Student: The target is an HPr domain-containing protein from an unclassified Geomicrobium: MREAQIITIQLDENQTIFELSHCLSRYKSEVFVKKRVGGALYDVNLKSVLGLINLQLKNDDVVTVYAVGHDSREAVEAAVDFLS
The starting antibody Fv is: VH: DVQLQESGPSLVKPSQTLSLTCSVTGDSRTINAVSWIRKFPGNRLEYMGFVTNKRYTFYNPSLKSRISITRDTSKNQYYLDLNSVTTEDTATYYCANALPEYWGQGTLVTVSA VL: DIVLTQSPATLSVTPGNSVSLSCRASQSVGSVLHWYQQKSHESPRLLIKYSSQRVSGIPSRFSGSGSGTDFTLSINSVETEDFGMYFCQQNLNASITFGGGTKLEIK

Predicted complex (target, then binder):
Amino acid sequence: MREAQIITIQLDENQTIFELSHCLSRYKSEVFVKKRVGGALYDVNLKSVLGLINLQLKNDDVVTVYAVGHDSREAVEAAVDFLS
Amino acid sequence: DVQLQESGPSLVKPSQTLSLTCSVTGDSRTINAVSWIRKFPGNRLEYMGFVTNKRYTFYNPSLKSRISITRDTSKNQYYLDLNSVTTEDTATYYCANALPEYWGQGTLVTVSA
Amino acid sequence: DIVLTQSPATLSVTPGNSVSLSCRASQSVGSVLHWYQQKSHESPRLLIKYSSQRVSGIPSRFSGSGSGTDFTLSINSVETEDFGMYFCQQNLNASITFGGGTKLEIK
Repeated sequence: MREAQIITIQLDENQTIFELSHCLSRYKSEVFVKKRVGGALYDVNLKSVLGLINLQLKNDDVVTVYAVGHDSREAVEAAVDFLS
Repeated sequence: DVQLQESGPSLVKPSQTLSLTCSVTGDSRTINAVSWIRKFPGNRLEYMGFVTNKRYTFYNPSLKSRISITRDTSKNQYYLDLNSVTTEDTATYYCANALPEYWGQGTLVTVSA
Repeated sequence: DIVLTQSPATLSVTPGNSVSLSCRASQSVGSVLHWYQQKSHESPRLLIKYSSQRVSGIPSRFSGSGSGTDFTLSINSVETEDFGMYFCQQNLNASITFGGGTKLEIK
């Protein structure tokens, strides 16, 4: 199954991408964020801390969060709750 | 285009601190963290750690008591310090971006009395 | 630590033939597994990220597959420039490890 939501990033100062990556480890679905910067599209697995660092998510970024797998709805909801 | 380059001594004595510099040139805006990786004789790779632009660090647990990775915000330079080296720390040392995707050329460091 | 075991350690192939390289993880890494090539006297080059996503500029003869614990890098019609070392790497959460490598050499 595939689920997707478009969101605007809103992270607290104390939140870390390590917490997001760890939180998502309980889901079997692969969870991604797509971010367009200029003409380039970046597509990063949210379970990858190094991938997330490379992406540079900032507040007010508009991104697509999506997941593929059996628990994709729950995984997307968890990621969106963390990121928005 | 961005370039990373390692510099530092090629020979270090046992018990000393190995200190390396990673210089980032070109379009450094794509570098949000610098990773250090080493390759031992026999082609084994070990991820050592990283530091981010916000000075958040991660260290490989096997090195945590000996390693420090830091950044000078004014110079676009990143530093690796590895304390109390032994001959087992002889390796080629690389700096790289976060994933890693862009790698420096590597610098061979020999630890020998 | 998540241990990545690559096999075979050495793979001899005649140019033009196809090969598959294996990487097995000691526990599931989902799809968070990447493949690197390192030729003699060069730095590693990222080929495939997240199991199957070929990096821009990498020839289409390279492909990756797998999830969980079993991963494969496939090279269709090996070219002479492909000989060298191949490494898998996982970076699930804050765990970051490399496989021991496979040497691809001319038969």
Where do they meet?

Tutor: The heavy chain (HC) faces target F18, L50, I53, N54 and Q56. The light chain (LC) also touches L50, along with target S21, E30, V44, N45, K47 and S48. Numbering is sequential along each chain. All structures and binding effects here are computed and would need experimental confirmation.

Student: What does the swap HC T52F, in CDR-H2, do?

Tutor: It is predicted to be neutral. Threonine rests against target I53, and the phenyl ring also reaches I17 and F18, without apparent benefit. We keep the starting design.

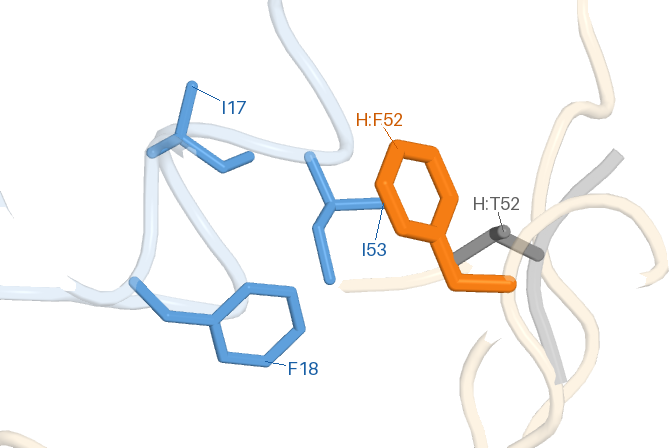
HC T52F near target I17, F18 and I53, with the old side chain gray, the new one orange and target residues blue. In every panel, a dashed line is a polar contact in that particular model; the description keeps to bonds found in a majority of the models.

Student: And LC N91D, in CDR-L3?

Tutor: This mutant ranks better and becomes the best design so far. Aspartate preserves asparagine's hydrogen bond to target S48 and its contact with L50, while adding hydrogen bonds to the backbone of V49 and L50. A carboxylate probably suits the backbone NH groups at the start of this helix.

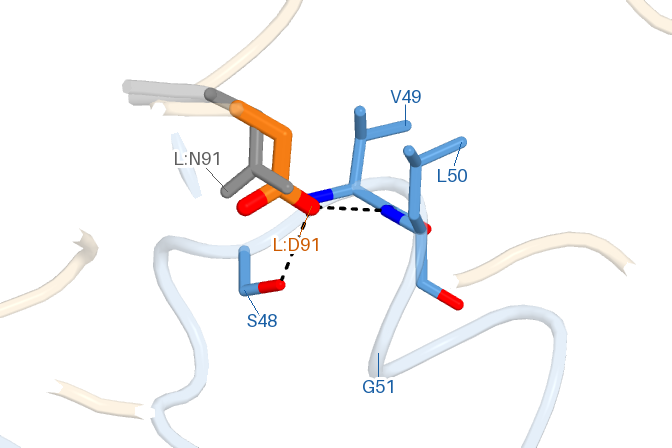
LC N91D with target S48, V49, L50 and G51.

Student: What about HC T52F together with LC L92Y, in CDR-L3?

Tutor: The pair ranks about the same and is not kept. Each ring simply inherits the old contact, HC F52 with target I53 and LC Y92 with target K47.

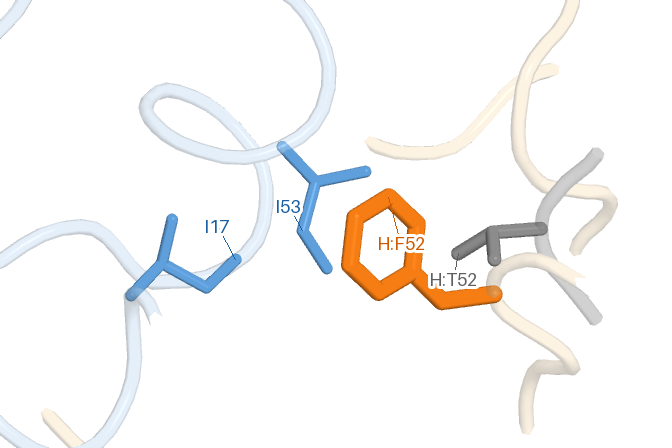
HC T52F beside target I17 and I53.

Student: How do LC S31R in CDR-L1 and LC Q53H in CDR-L2 fare?

Tutor: They give a poorer predicted binder. Serine hydrogen-bonds to target E30 and N45, whereas arginine only grazes E30 despite its opposite charge. Histidine loses glutamine's faint contact with target D43. The missing serine bonds are a plausible cause, but either swap could contribute.

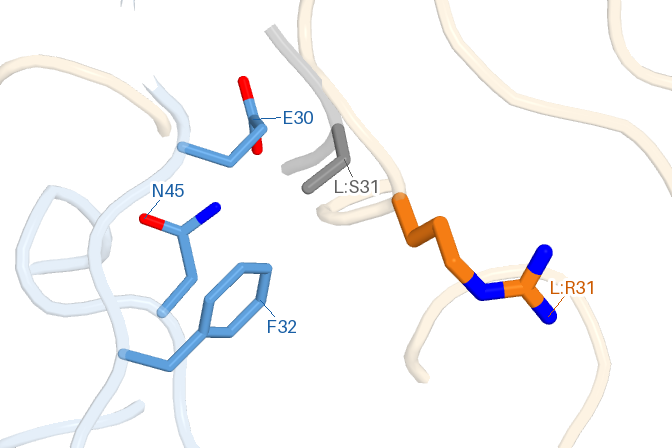
LC S31R near target E30, F32 and N45.

Student: Suppose CDR-H1 gets HC N32G and A33G.

Tutor: That is predicted to be beneficial, and both join the best design so far. HC N32 gives up a hydrogen bond to the target I53 backbone and packing against Q56, while position 33 still just brushes I53. Meanwhile HC L99 settles against target L50 and G51, and its backbone bonds to N54. Trimming CDR-H1 may let CDR-H3 sit closer.

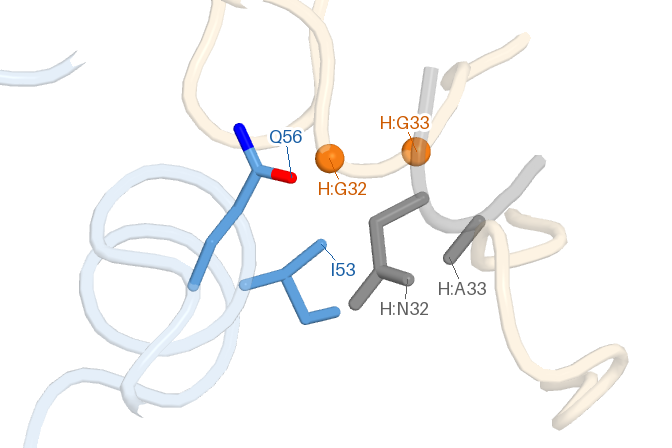
HC N32G and A33G beside target I53 and Q56.

Student: What happens with HC L99Y, in CDR-H3?

Tutor: It ranks worse. Tyrosine touches target G51 and N54 but loses leucine's contact with L50 and its backbone bond to N54. Neighboring HC A98 loses the same interactions, suggesting that the ring unsettles the loop.

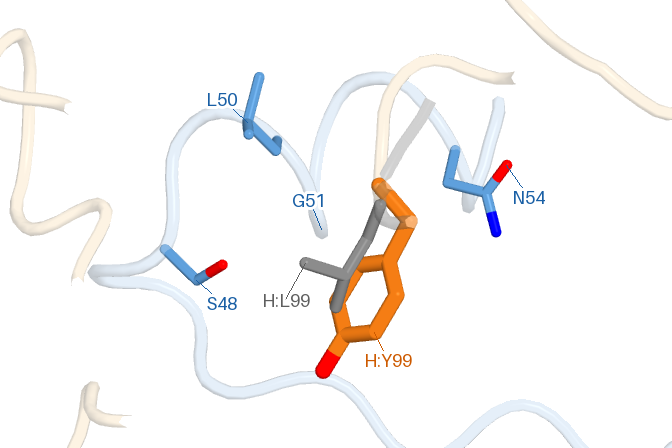
HC L99Y with target S48, L50, G51 and N54.

Student: And HC D27H in CDR-H1 with LC H34L in CDR-L1?

Tutor: The combination is predicted to be deleterious. HC position 27 has no lasting target contact either way, and leucine removes only a slight touch on target S48. HC A98 and L99 both leave target L50, so the effect may be indirect; the swapped residues' own contacts explain little.

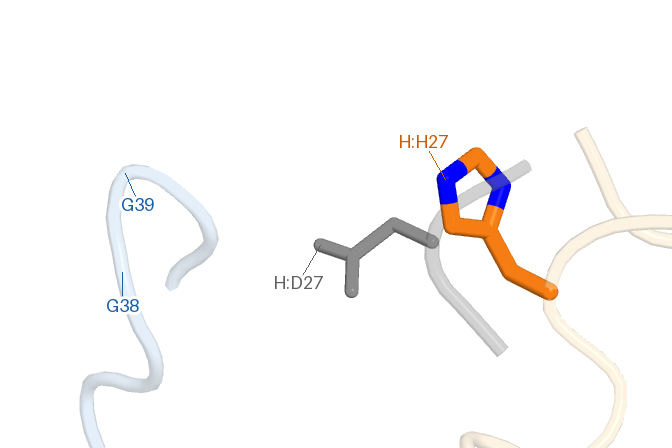
HC D27H with target G38 and G39.

Student: What about LC L92Y and N93L, both in CDR-L3?

Tutor: This mutant is a better predicted binder and is now the best design so far. Tyrosine lies against target K47, as its predecessor did. At 93, leucine trades asparagine's hydrogen bond to target S21 for packing against S21, S25 and K47, keeping the backbone bond to K47. That nonpolar fit may be what helps, though N93L is not tested alone.

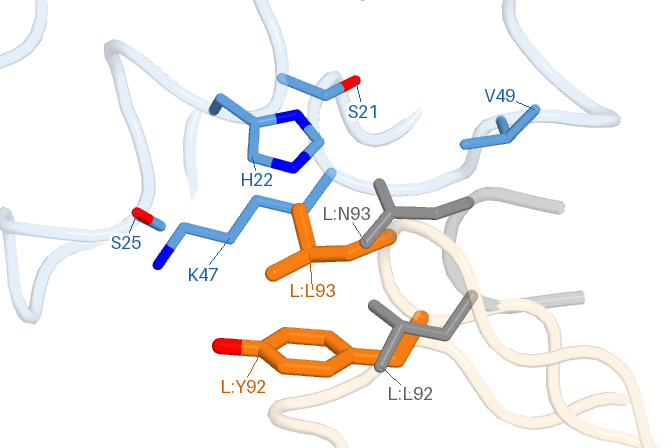
LC L92Y and N93L among target S21, H22, S25, K47 and V49.

Student: How does HC T30S, in CDR-H1, do with HC T52F?

Tutor: Together they rank worse. Position 30 goes from grazing target Q56 to bonding with it through the backbone, and the phenyl ring touches Q56 as well as I53. However, HC R29 and A98 lose their backbone bonds to target Q56 and N54, and HC L99 leaves L50. The new contacts seem not to repay those losses.

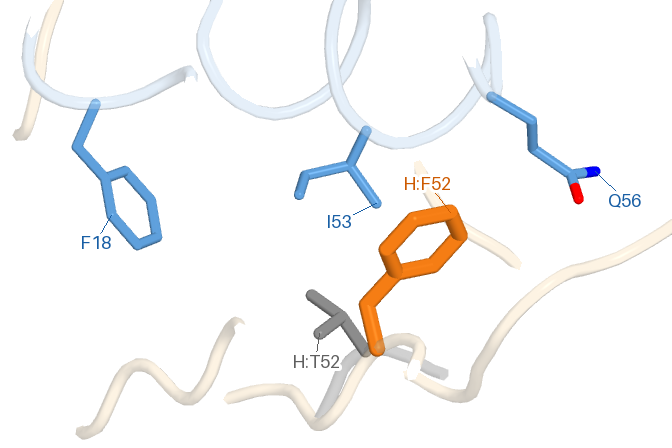
HC T52F near target F18, I53 and Q56.

Student: And HC G32Q, in CDR-H1?

Tutor: It is a far poorer predicted binder. Where glycine hardly meets target I53 and Q56, glutamine presses against both and hydrogen-bonds to Q56. Yet HC L99 loses target G51, and LC Y50 loses target F32. As with the original asparagine, a side chain here may hinder the wider fit.

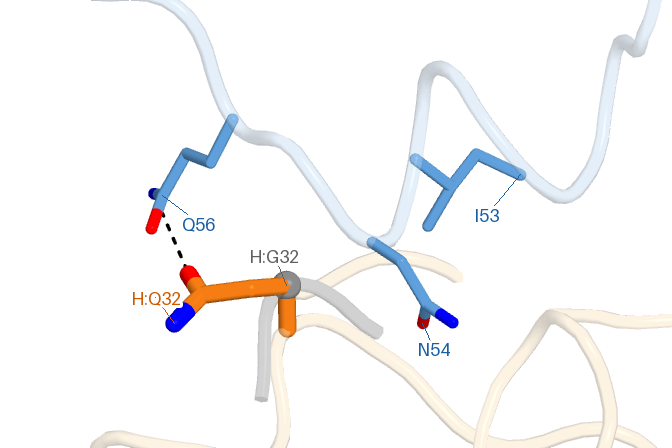
HC G32Q with target I53, N54 and Q56.

Student: What of LC S31W in CDR-L1 with LC Y92M in CDR-L3?

Tutor: That mutant ranks far worse. Tryptophan lies against target E30, F32 and V68 and keeps the backbone bond to E30, but forfeits serine's side-chain bonds to E30 and N45. Methionine scarcely reaches target K47, which tyrosine packed against, and LC L93 stops packing there too. Either loss could matter.

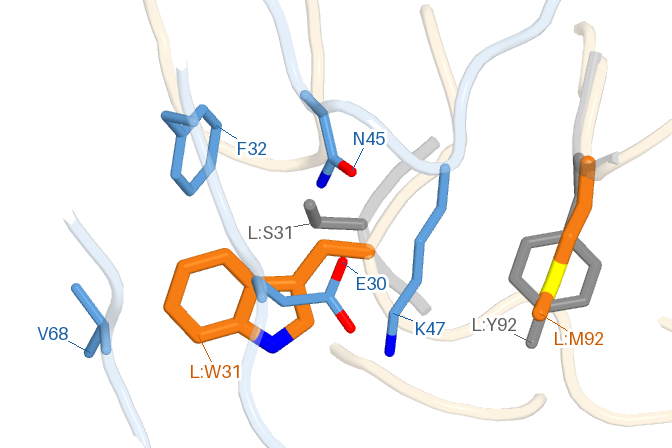
LC S31W and Y92M with target E30, F32, N45, K47 and V68.

Student: Suppose CDR-H3 takes HC A98W and L99Y.

Tutor: This is predicted to be strongly deleterious. Alanine touches target I53 and bonds to N54 through its backbone; tryptophan covers L50, I53 and N54 and also bonds to N54. Tyrosine retains only leucine's contact with G51, and the LC loses packing on target E30 and F32. The rings may be too bulky to sit against this helix.

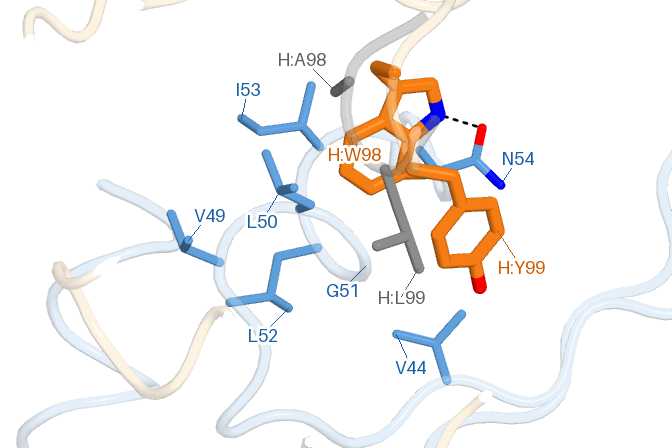
HC A98W and L99Y with target V44 and the stretch from V49 to N54.

Student: How about HC S35W in CDR-H1 and LC G30Y in CDR-L1?

Tutor: They rank much worse. Both original residues only skim the target, whereas tryptophan meets target L50 and tyrosine meets E30 and K47. But HC Y47 loses target L50, HC L99 loses G51, and LC S31 stops packing on E30. The rings appear to displace existing contacts.

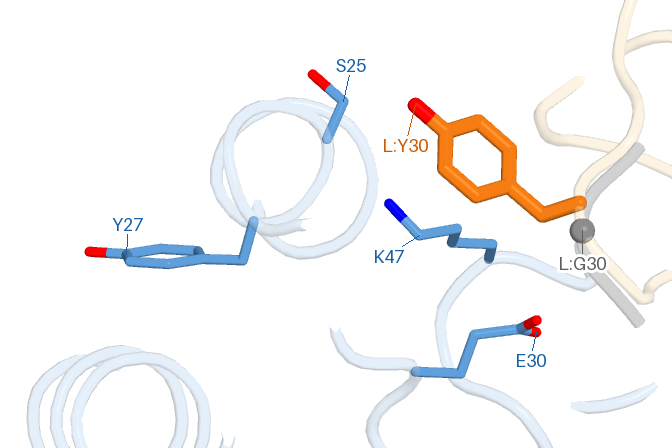
LC G30Y near target S25, Y27, E30 and K47.

Student: What does LC H34Y do, in CDR-L1?

Tutor: It makes a much poorer predicted binder. Tyrosine turns histidine's slight contact with target S48 into a hydrogen bond. However, LC Y50 loses its own bond to S48, and LC D91 loses one to the target V49 backbone. The longer side chain probably intrudes on an already satisfied network.

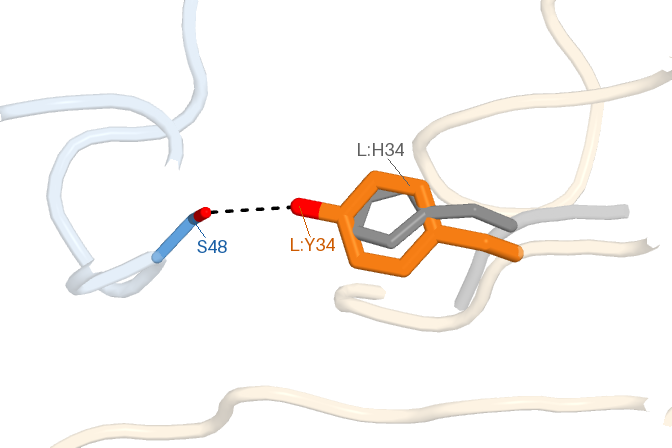
LC H34Y beside target S48.

Student: And LC G30R in CDR-L1 with LC I96L in CDR-L3?

Tutor: The pair is predicted to be highly deleterious. Glycine only brushes target E30; arginine bonds to the backbone of target S25 and Y27 but brings positive charge close to K47. LC S31 also loses its backbone bond to E30. Leucine keeps isoleucine's contact with target L50, so I suspect the arginine, though the swaps are not separated.

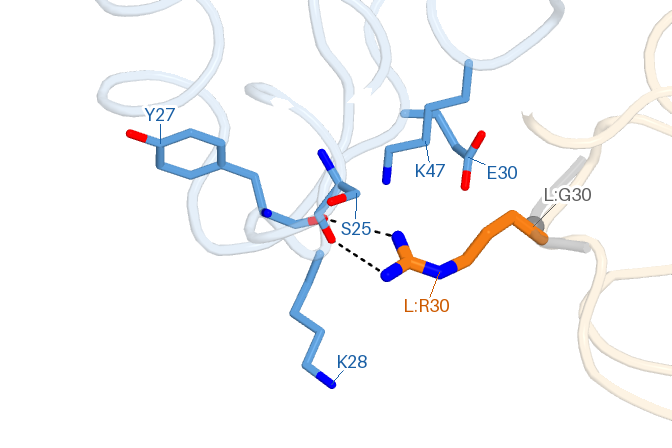
LC G30R with target S25, Y27, K28, E30 and K47.

Student: What about HC G33N in CDR-H1 and HC T52N in CDR-H2?

Tutor: This mutant ranks far worse. Unlike glycine, asparagine at 33 packs against target I53 and bonds to its backbone, while position 52 nearly loses I53. HC A98 lets go of I53 too, and the backbone bonds from HC R29 and A98 disappear. Polar amides may be poor company for this hydrophobic residue.

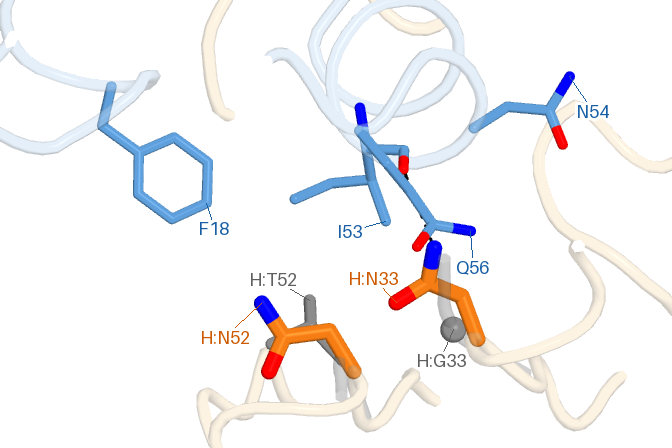
HC G33N and T52N near target F18, I53, N54 and Q56.

Student: Which design is best overall?

Tutor: The one carrying HC N32G and A33G with LC N91D, L92Y and N93L. It ranks far better than the start, and its predicted interface is confident: VH: DVQLQESGPSLVKPSQTLSLTCSVTGDSRTIGGVSWIRKFPGNRLEYMGFVTNKRYTFYNPSLKSRISITRDTSKNQYYLDLNSVTTEDTATYYCANALPEYWGQGTLVTVSA VL: DIVLTQSPATLSVTPGNSVSLSCRASQSVGSVLHWYQQKSHESPRLLIKYSSQRVSGIPSRFSGSGSGTDFTLSINSVETEDFGMYFCQQDYLASITFGGGTKLEIK

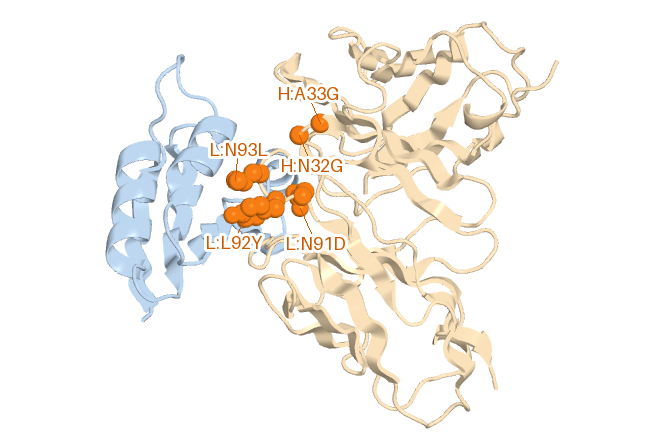
The final complex, with the target pale blue, the binder pale orange and side chains that differ from the start as orange spheres.

Student: So what does this target want from a binder?

Tutor: The predictions favor hydrophobic cover for target F18, L50 and I53, supplied by HC Y47, F50, Y56, A98 and L99 and LC I96. They favor glycines at HC 32 and 33, apparently leaving room for the CDR-H3 backbone to bond to target N54.

The polar patch seems to want precise partners: aspartate at LC 91 for target S48 and the V49–L50 backbone, tyrosine at LC 50 for S48, and serine at LC 31 for target E30 and N45. Tyrosine and leucine at LC 92 and 93 pack around target K47.

The predictions argue against glutamine at HC 32, tyrosine at HC 99 and tyrosine at LC 34. Less certainly, since these swaps come in pairs, they disfavor bulk at HC 33, 35 and 98 or LC 30 and 31, and positive charge near target K47. A ring at HC 52 shows no advantage. Judge each new contact by what it displaces.